Designing a helical minibinder against a bacterial DUF4376 protein

The target was a bacterial protein containing a DUF4376 domain, and the sequence used may be just one domain of it. The site ran along its N-terminal loop and first helix, where nonpolar side chains lie among many charged ones, and reached a few residues further along the chain.

Target sequence: MKRTKLELVKIIKLQEVSKKYKDILSSKPKVFVKSLNIYVDGGRENKDDFKSKWELMNDNKVTTVKDADNNFHPNITKAQMKDIWSAIVMNGEAVLNEKWTKENEINQILLEDYETEDEAIAAVKAIEI

Starting binder, 88 residues: SDFVIELFRELVKLNKENIRQDAARIAAARKKVEENDDEDKERDEEDLAQAVLGYDRAVKQFQDSLKQFFDVFGDELDEDEVRKILFS

Structure prediction before any mutation:
Amino acid sequence: MKRTKLELVKIIKLQEVSKKYKDILSSKPKVFVKSLNIYVDGGRENKDDFKSKWELMNDNKVTTVKDADNNFHPNITKAQMKDIWSAIVMNGEAVLNEKWTKENEINQILLEDYETEDEAIAAVKAIEI
Amino acid sequence: SDFVIELFRELVKLNKENIRQDAARIAAARKKVEENDDEDKERDEEDLAQAVLGYDRAVKQFQDSLKQFFDVFGDELDEDEVRKILFS
Repeated sequence: MKRTKLELVKIIKLQEVSKKYKDILSSKPKVFVKSLNIYVDGGRENKDDFKSKWELMNDNKVTTVKDADNNFHPNITKAQMKDIWSAIVMNGEAVLNEKWTKENEINQILLEDYETEDEAIAAVKAIEI
Repeated sequence: SDFVIELFRELVKLNKENIRQDAARIAAARKKVEENDDEDKERDEEDLAQAVLGYDRAVKQFQDSLKQFFDVFGDELDEDEVRKILFS
């Protein structure tokens, strides 16, 4: 079956979404940890490192954590360490949910919902990424 | 038409940049493998393998996108402009 202009415009738009969110996820974004009022480096590697440290801590010990600006924070408890890696997880989930929302917005634009193909194409191009 | 050729230009630009970025990720991952001691070597090697797979997927996406574009618009494209965009 021959693809339409709309289908190709949607494919290109979906590739733009994919590239944006690939760049965000690979950039190790700064993640705010509310309970500590600090930013930490995010991303999978940092999440795994913080989670591994959390697993080895006991309730009576504290550790020192380096924040996203290379400032050191002593007296970090096991509960606070969990807050750190949980914030990174929540950030990653929020990024993925935003990606999926944009993908759904694009995929829901159908030719039959518009009077002309040009109007459907304009709707795809209007989606802000 | 101007619309079709500009759409083609956007497709090529987006995919070339994605492939260029993936090539840079391979280079960075290879450097880590070469510089690493035994402690993190297995993780760095896995990261390199994933970067290579990502590059291969990006090349295939570009090839598939070009095929799809020509299937839809092949008869609307000026051959000289297409060659200029692809190989610029």

Every structure and binding outcome here was computed, and none was measured. Each mutant was made from the best binder so far, called the working design, and compared with it. Mutations always refer to the binder, which met the target through its first two helices.

Leu14Asp with Gln68Ile was flagged for a possible large loss of affinity. In helix 1, Leu14 had rested against target Gln15, Glu16 and Lys19, while in helix 2, Gln68 had hydrogen-bonded to target Arg3. The mutant could not be placed reliably. A carboxylate beside target Glu16 was a plausible cause, though the mutations were not separated.

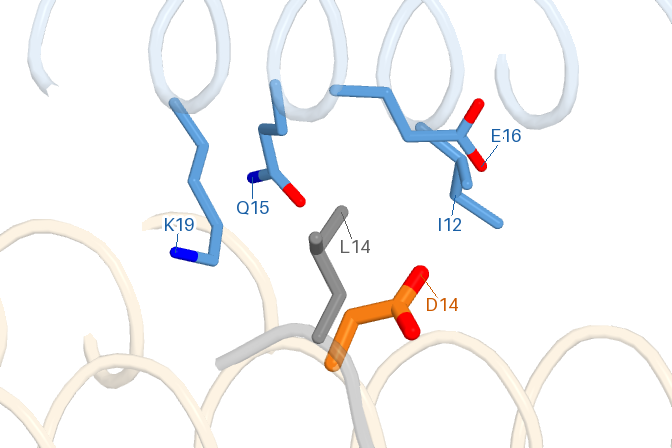
Leu14Asp near target Ile12, Gln15, Glu16 and Lys19, with the old side chain gray, the new one orange and target residues blue. Each close-up shows one of several predicted models, with close polar atoms joined by dashes; some don't hold up in repeat predictions, and the text doesn't count them.

Once Arg25Met and Asp71Glu were made, the predicted interaction strengthened. Arg25, in helix 1, had hydrogen-bonded to target Ser26 but held its positive charge close to target Lys22. Met25 made no lasting contact, and position 71 only grazed target Lys2 before and after. Relief of repulsion may have outweighed the lost hydrogen bond. Both mutations entered the working design.

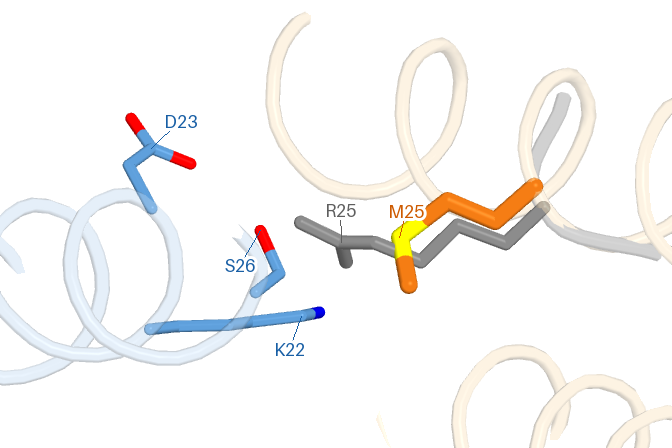
Arg25Met near target Lys22, Asp23 and Ser26.

With Leu7Val, Gln68Arg and Phe69Gln, binding was predicted to be far poorer. Leu7 had lain against target Val9 and Ile12, and Phe69 against target Leu8. No dependable complex emerged, so it is only an inference that shortening Leu7, making position 69 polar or putting arginine beside target Arg3 did the harm.

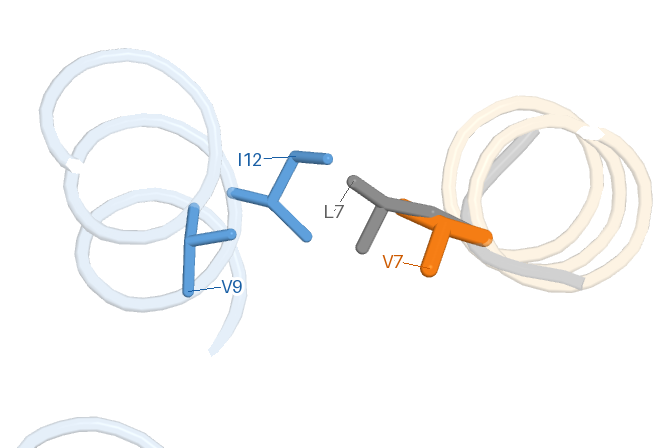
Leu7Val near target Val9 and Ile12, with the mutant laid onto the earlier pose.

Phe3Met, Leu7Glu and Ser65Val together signalled a possible drop in affinity. Met3 lost the phenylalanine's contact with target Ile121, and Val65 could not keep the serine's hydrogen bond to target Gln15. Glu7 traded nonpolar packing for a salt bridge to target Lys125, which apparently did not repay these losses.

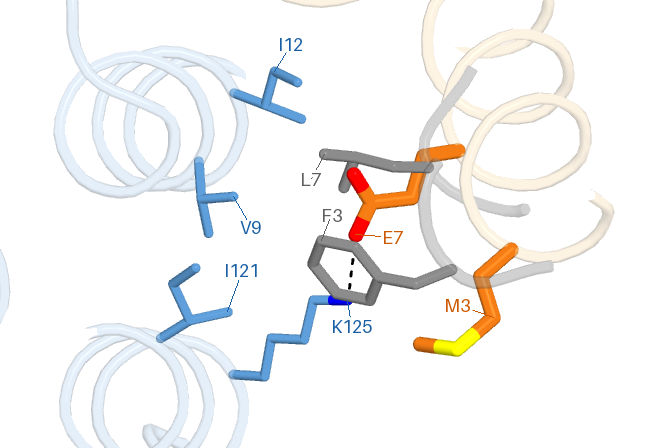
Leu7Glu and Phe3Met near target Val9, Ile12, Ile121 and Lys125.

After Gln61Tyr and Glu71Asp, the modelled interaction was badly undermined. Gln61, in helix 2, had leaned on target Gln15, and the mutant had no trustworthy placement. Since the starting binder had accommodated Asp71, the bulky tyrosine was the likelier culprit.

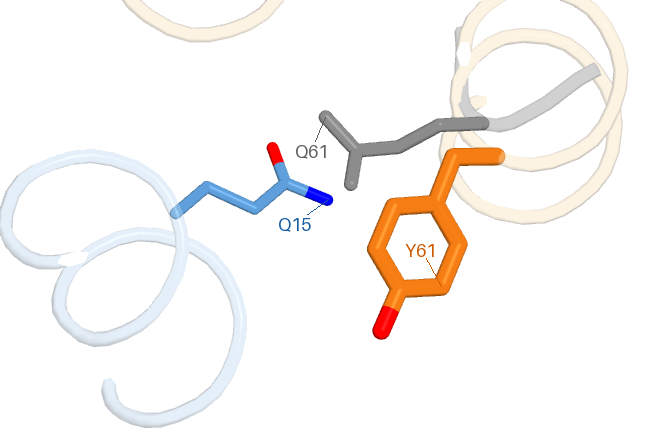
Gln61Tyr beside target Gln15.

Given Asn15Gln and Phe69Ile, binding was expected to be much poorer. Binder Asn15 had hydrogen-bonded to target Gln15, and Phe69 had covered target Leu8. A longer amide or a branched side chain might have spoiled the fit, but the predicted complex was too uncertain to say.

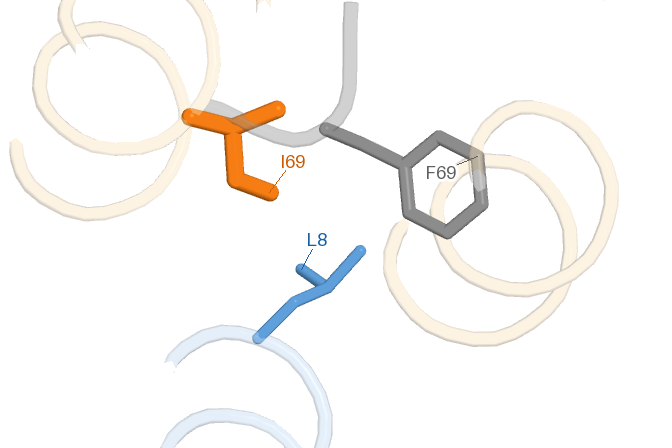
Phe69Ile beside target Leu8.

Phe69Trp alone was flagged for a possible affinity loss. The larger ring still met target Leu8. Nearby, binder Gln68 lost its hydrogen bond to target Arg3 and touched target Ile11, while binder Glu71 gained a salt bridge to that arginine. Extra bulk seemed to shift its neighbors without improving the fit.

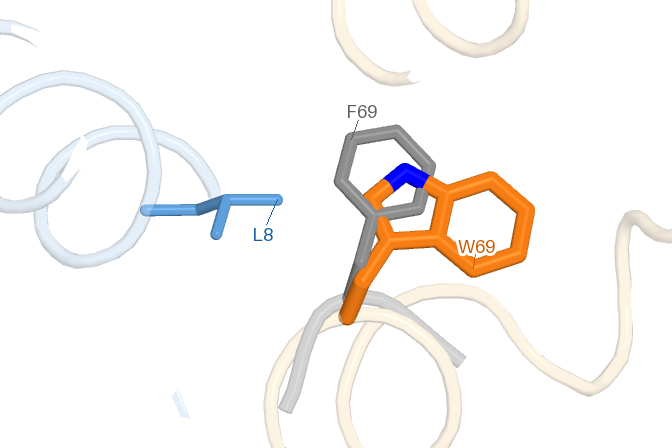
Phe69Trp beside target Leu8.

Once Leu14Asp and Arg43Glu were introduced, the predicted interaction weakened sharply, and no reliable complex formed. Arg43, in helix 2, had made salt bridges to target Glu45 and Asp49. Both mutations put negative charge next to acidic target residues, so either could have been repelled.

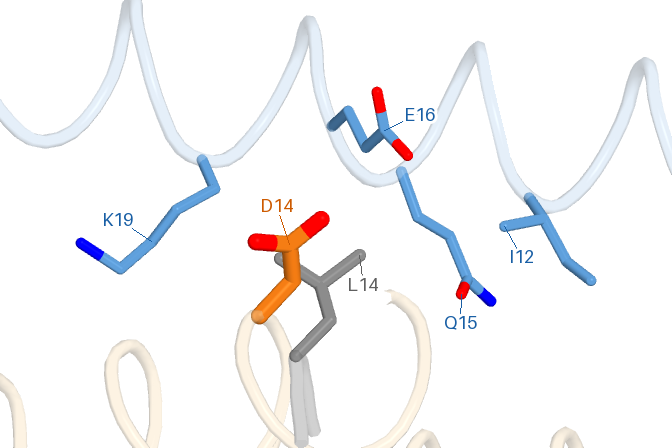
Leu14Asp near target Ile12, Gln15, Glu16 and Lys19.

With Phe3Asn, Gln61Arg and Gln68Glu, binding was likely to be far poorer. Asn3 no longer held target Ile121, and Arg61 only brushed target Gln15. Glu68 turned a hydrogen bond with target Arg3 into a salt bridge, but again a new charge pair did not appear to make up for lost packing.

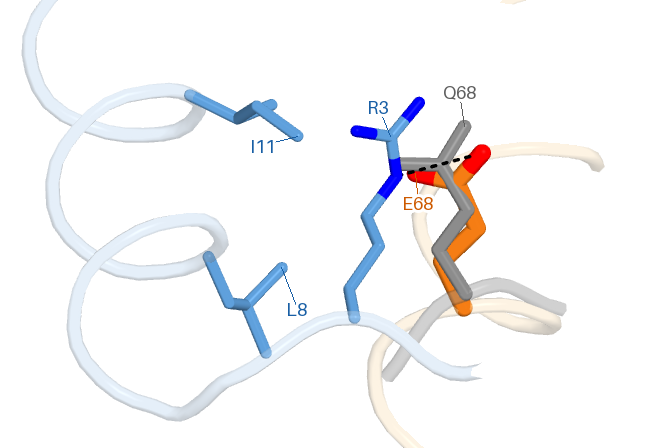
Gln68Glu near target Arg3, Leu8 and Ile11.

Leu7Met, Phe69Trp and Phe73Tyr pointed to a possible large affinity loss. Met7 kept target Ile12 but lost Val9, and Trp69 stayed on target Leu8. Tyr73, in helix 2, also stayed on that leucine and hydrogen-bonded to the backbone of target Arg3, but left target Lys5. Binder Leu11 came off target Ile12 and binder Phe3 off target Ile121, suggesting that the nonpolar surfaces had slipped out of register.

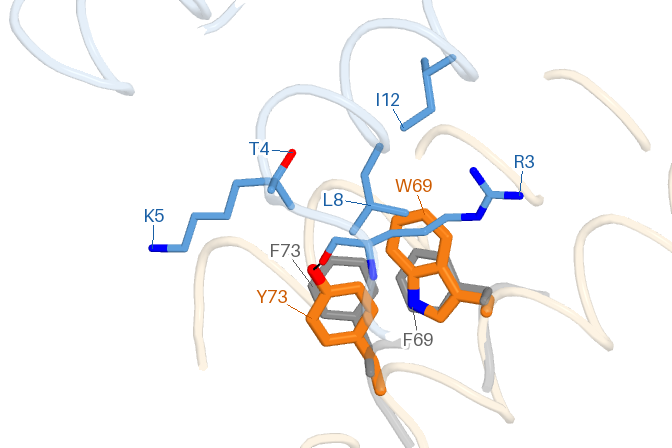
Phe73Tyr and Phe69Trp near target Arg3, Thr4, Lys5, Leu8 and Ile12, with the old binder laid onto the new pose.

Once Asn18Thr, Gln68Ile and Phe69Ala were made, the computed interaction grew stronger. Thr18, in helix 1, gave up a hydrogen bond to target Lys22. Ile68 replaced its predecessor's hydrogen bond with packing against target Arg3 and Ile11, and Ala69 still reached target Leu8. Binder Glu71 gained a salt bridge to target Arg3, and binder Val72 met target Thr4. The small alanine may have let helix 2 settle better, though no mutation was isolated. All three were carried forward, and the return of Gln68Ile made Leu14Asp the stronger suspect in the first mutant.

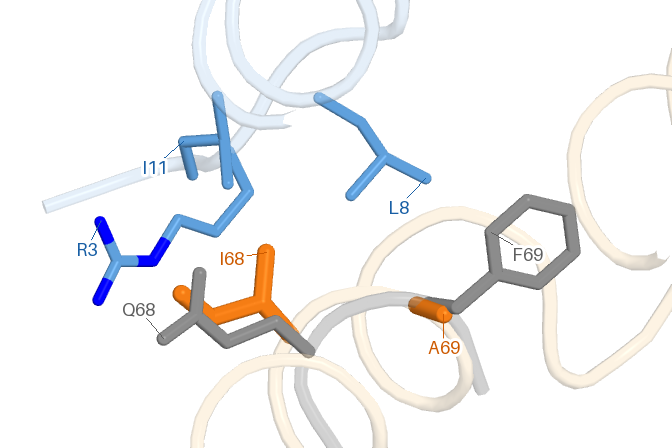
Gln68Ile and Phe69Ala near target Arg3, Leu8 and Ile11.

With Leu11His, in helix 1, binding was predicted to be far poorer. Histidine still touched target Ile12, but binder Phe3 lost target Ile121 and binder Ser65 lost its hydrogen bond to target Gln15. A flat, polar ring probably suited this nonpolar spot badly enough to disturb both helices.

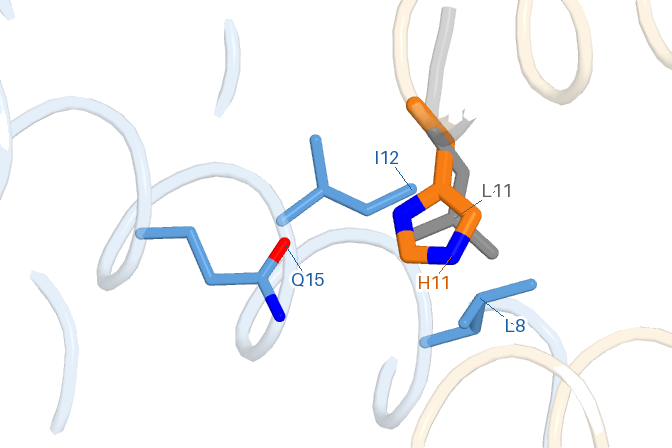
Leu11His near target Leu8, Ile12 and Gln15.

Leu14Val with Glu71Lys was flagged for a possible loss of affinity. The shorter valine kept target Gln15 and Glu16 but lost the leucine's reach to Ile12. Lysine gave up the salt bridge to target Arg3, whose charge it shared. Either change could have outweighed the packing gained elsewhere along helix 1.

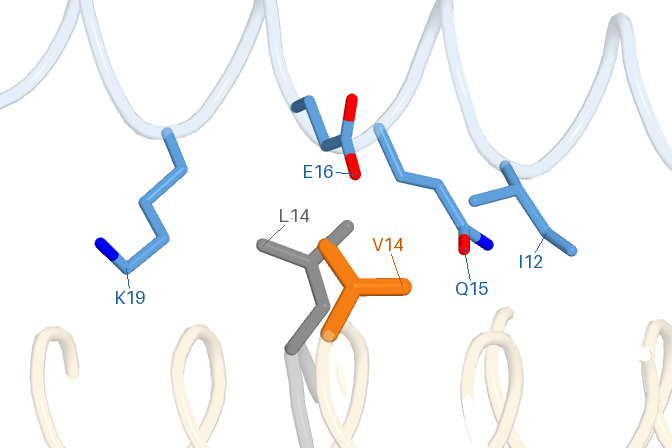
Leu14Val near target Ile12, Gln15, Glu16 and Lys19.

After Gln61Ser and Val72Arg, the predicted interaction weakened. Ser61 scarcely reached target Gln15. Val72 had nestled against target Arg3, Thr4 and Lys5, whereas Arg72 found a salt bridge to target Glu7 but placed positive charge beside target Arg3. That repulsion, the lost packing or both may have been responsible.

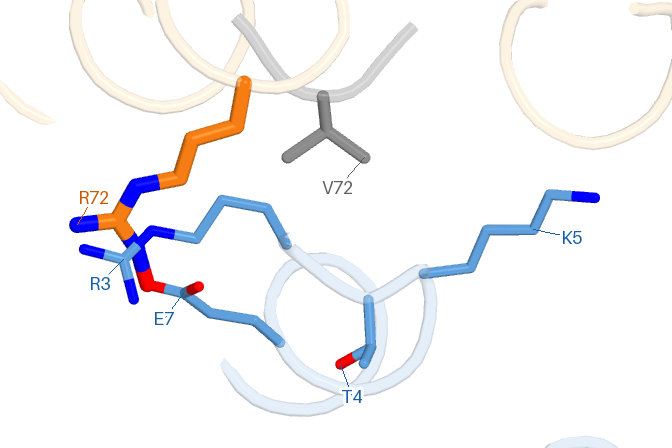
Val72Arg near target Arg3, Thr4, Lys5 and Glu7.

Given Leu14Asn, Arg43Glu and Ile68Trp, binding was expected to be much poorer, and the mutant could not be positioned with confidence. Its likely liabilities were a polar residue in place of Leu14, an acid facing target Glu45 and Asp49, and a large ring where isoleucine had fitted against target Arg3 and Ile11.

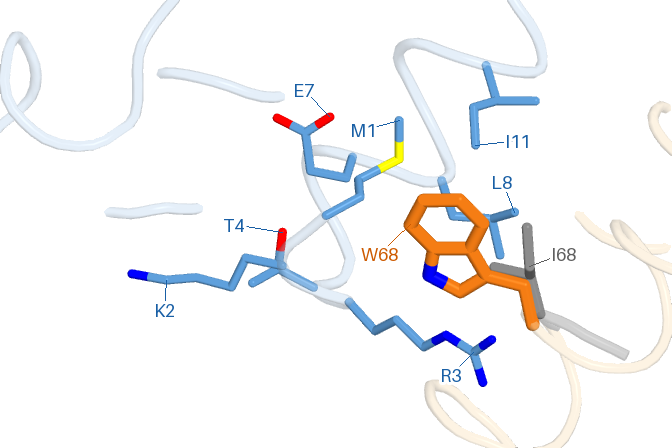
Ile68Trp near target Met1, Lys2, Arg3, Thr4, Glu7, Leu8 and Ile11.

Val72Asp signalled a possible affinity gain. Aspartate left target Thr4 and Lys5, lay against Lys2 and Arg3, and took over the salt bridge to that arginine from binder Glu71. In helix 1, Phe3 gained contact with target Lys5 and Val9, and Val4 with target Lys5. A short acid appeared to suit this basic loop, and the mutant became the working design.

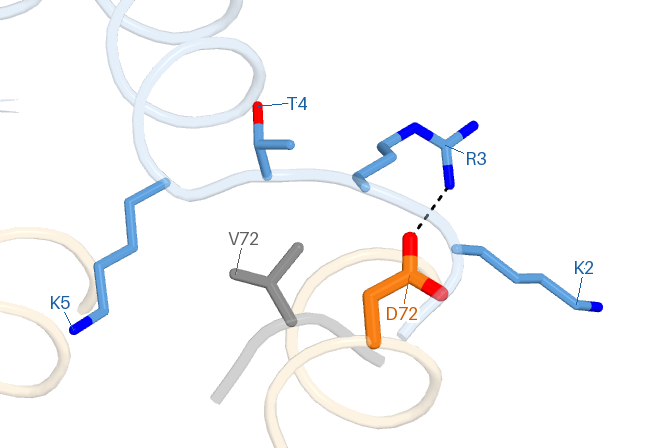
Val72Asp near target Lys2, Arg3, Thr4 and Lys5.

Once Gln50Arg was made, the predicted interaction was essentially preserved. Gln50, in helix 2, had no persistent partner. Arginine came near the like charge of target Arg44, while binder Asp44 moved away from target Glu45, so the effects may have cancelled. The mutation was not kept.

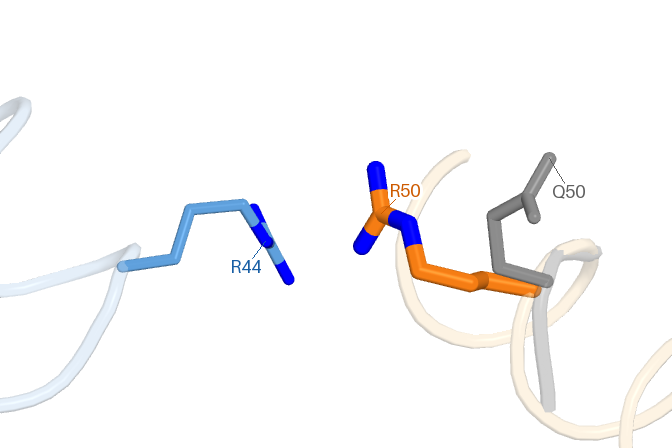
Gln50Arg beside target Arg44.

When Leu11His was tried on this newer working design, binding was again predicted to be far poorer. This time no reliable complex emerged, supporting the inference that target Ile12 needed a nonpolar partner here.

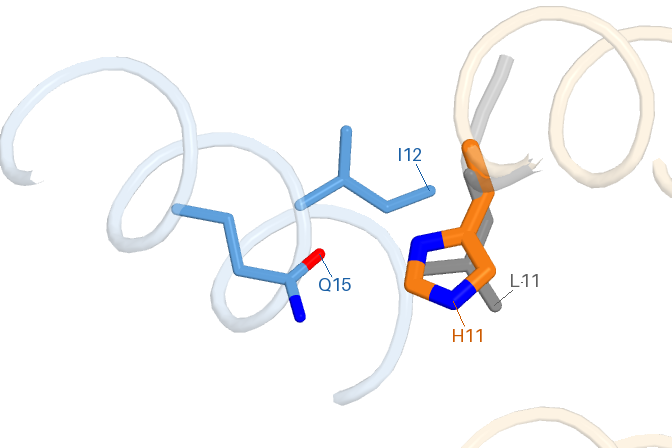
Leu11His near target Ile12 and Gln15.

Glu10Ile, Asp22Glu and Gly54Gln were flagged as possibly making no difference to affinity. Ile10 removed a like charge near target Glu16 but hardly touched the target. Glu22 preserved the salt bridge to target Lys22, which position 54 only skimmed before and after. With little gained, none was kept.

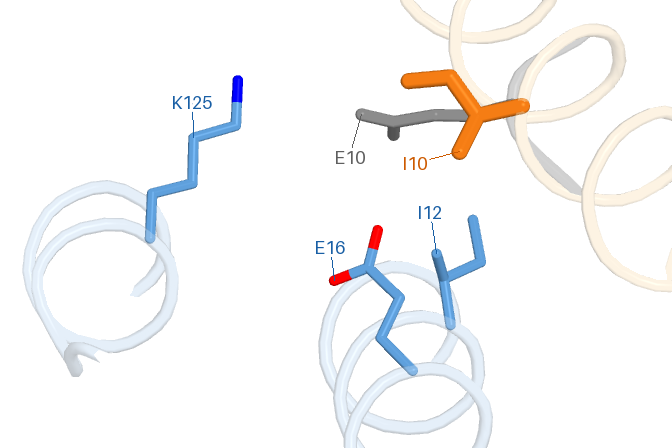
Glu10Ile near target Ile12, Glu16 and Lys125.

The best design overall carried Asn18Thr, Arg25Met, Gln68Ile, Phe69Ala, Asp71Glu and Val72Asp. Its interface was modelled with confidence, and it was predicted to bind far better than the starting binder.

Final binder: SDFVIELFRELVKLNKETIRQDAAMIAAARKKVEENDDEDKERDEEDLAQAVLGYDRAVKQFQDSLKIAFEDFGDELDEDEVRKILFS

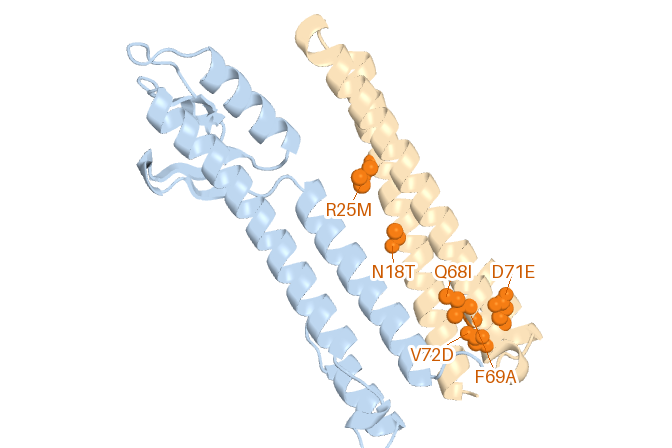
The whole final complex, with the target pale blue, the binder pale orange and side chains that differ from the start as orange spheres.

Against this target, the predictions favored a close-fitting nonpolar center. Binder Phe3, Leu7, Leu11 and Phe73 covered target Leu8, Val9, Ile12 and Ile121, and binder Leu14 lay across target Gln15, Glu16 and Lys19. Isoleucine at 68 and alanine at 69 were favored as part of a combined change. Binder Asn15, Gln61 and Ser65 surrounded target Gln15 with modest polar side chains. At the edges, the predictions favored complementary charge: binder Asp72 at target Arg3, an acid at binder position 22 facing target Lys22, and binder Arg43 facing target Glu45 and Asp49.

The clearest things to avoid were histidine at binder position 11 and tryptophan at 69, each tested alone. Combined mutants also argued against polar or shorter replacements for Leu7 and Leu14, an acid at 43, positive charge near target Arg3 or Lys22, and giving up central packing for a new salt bridge.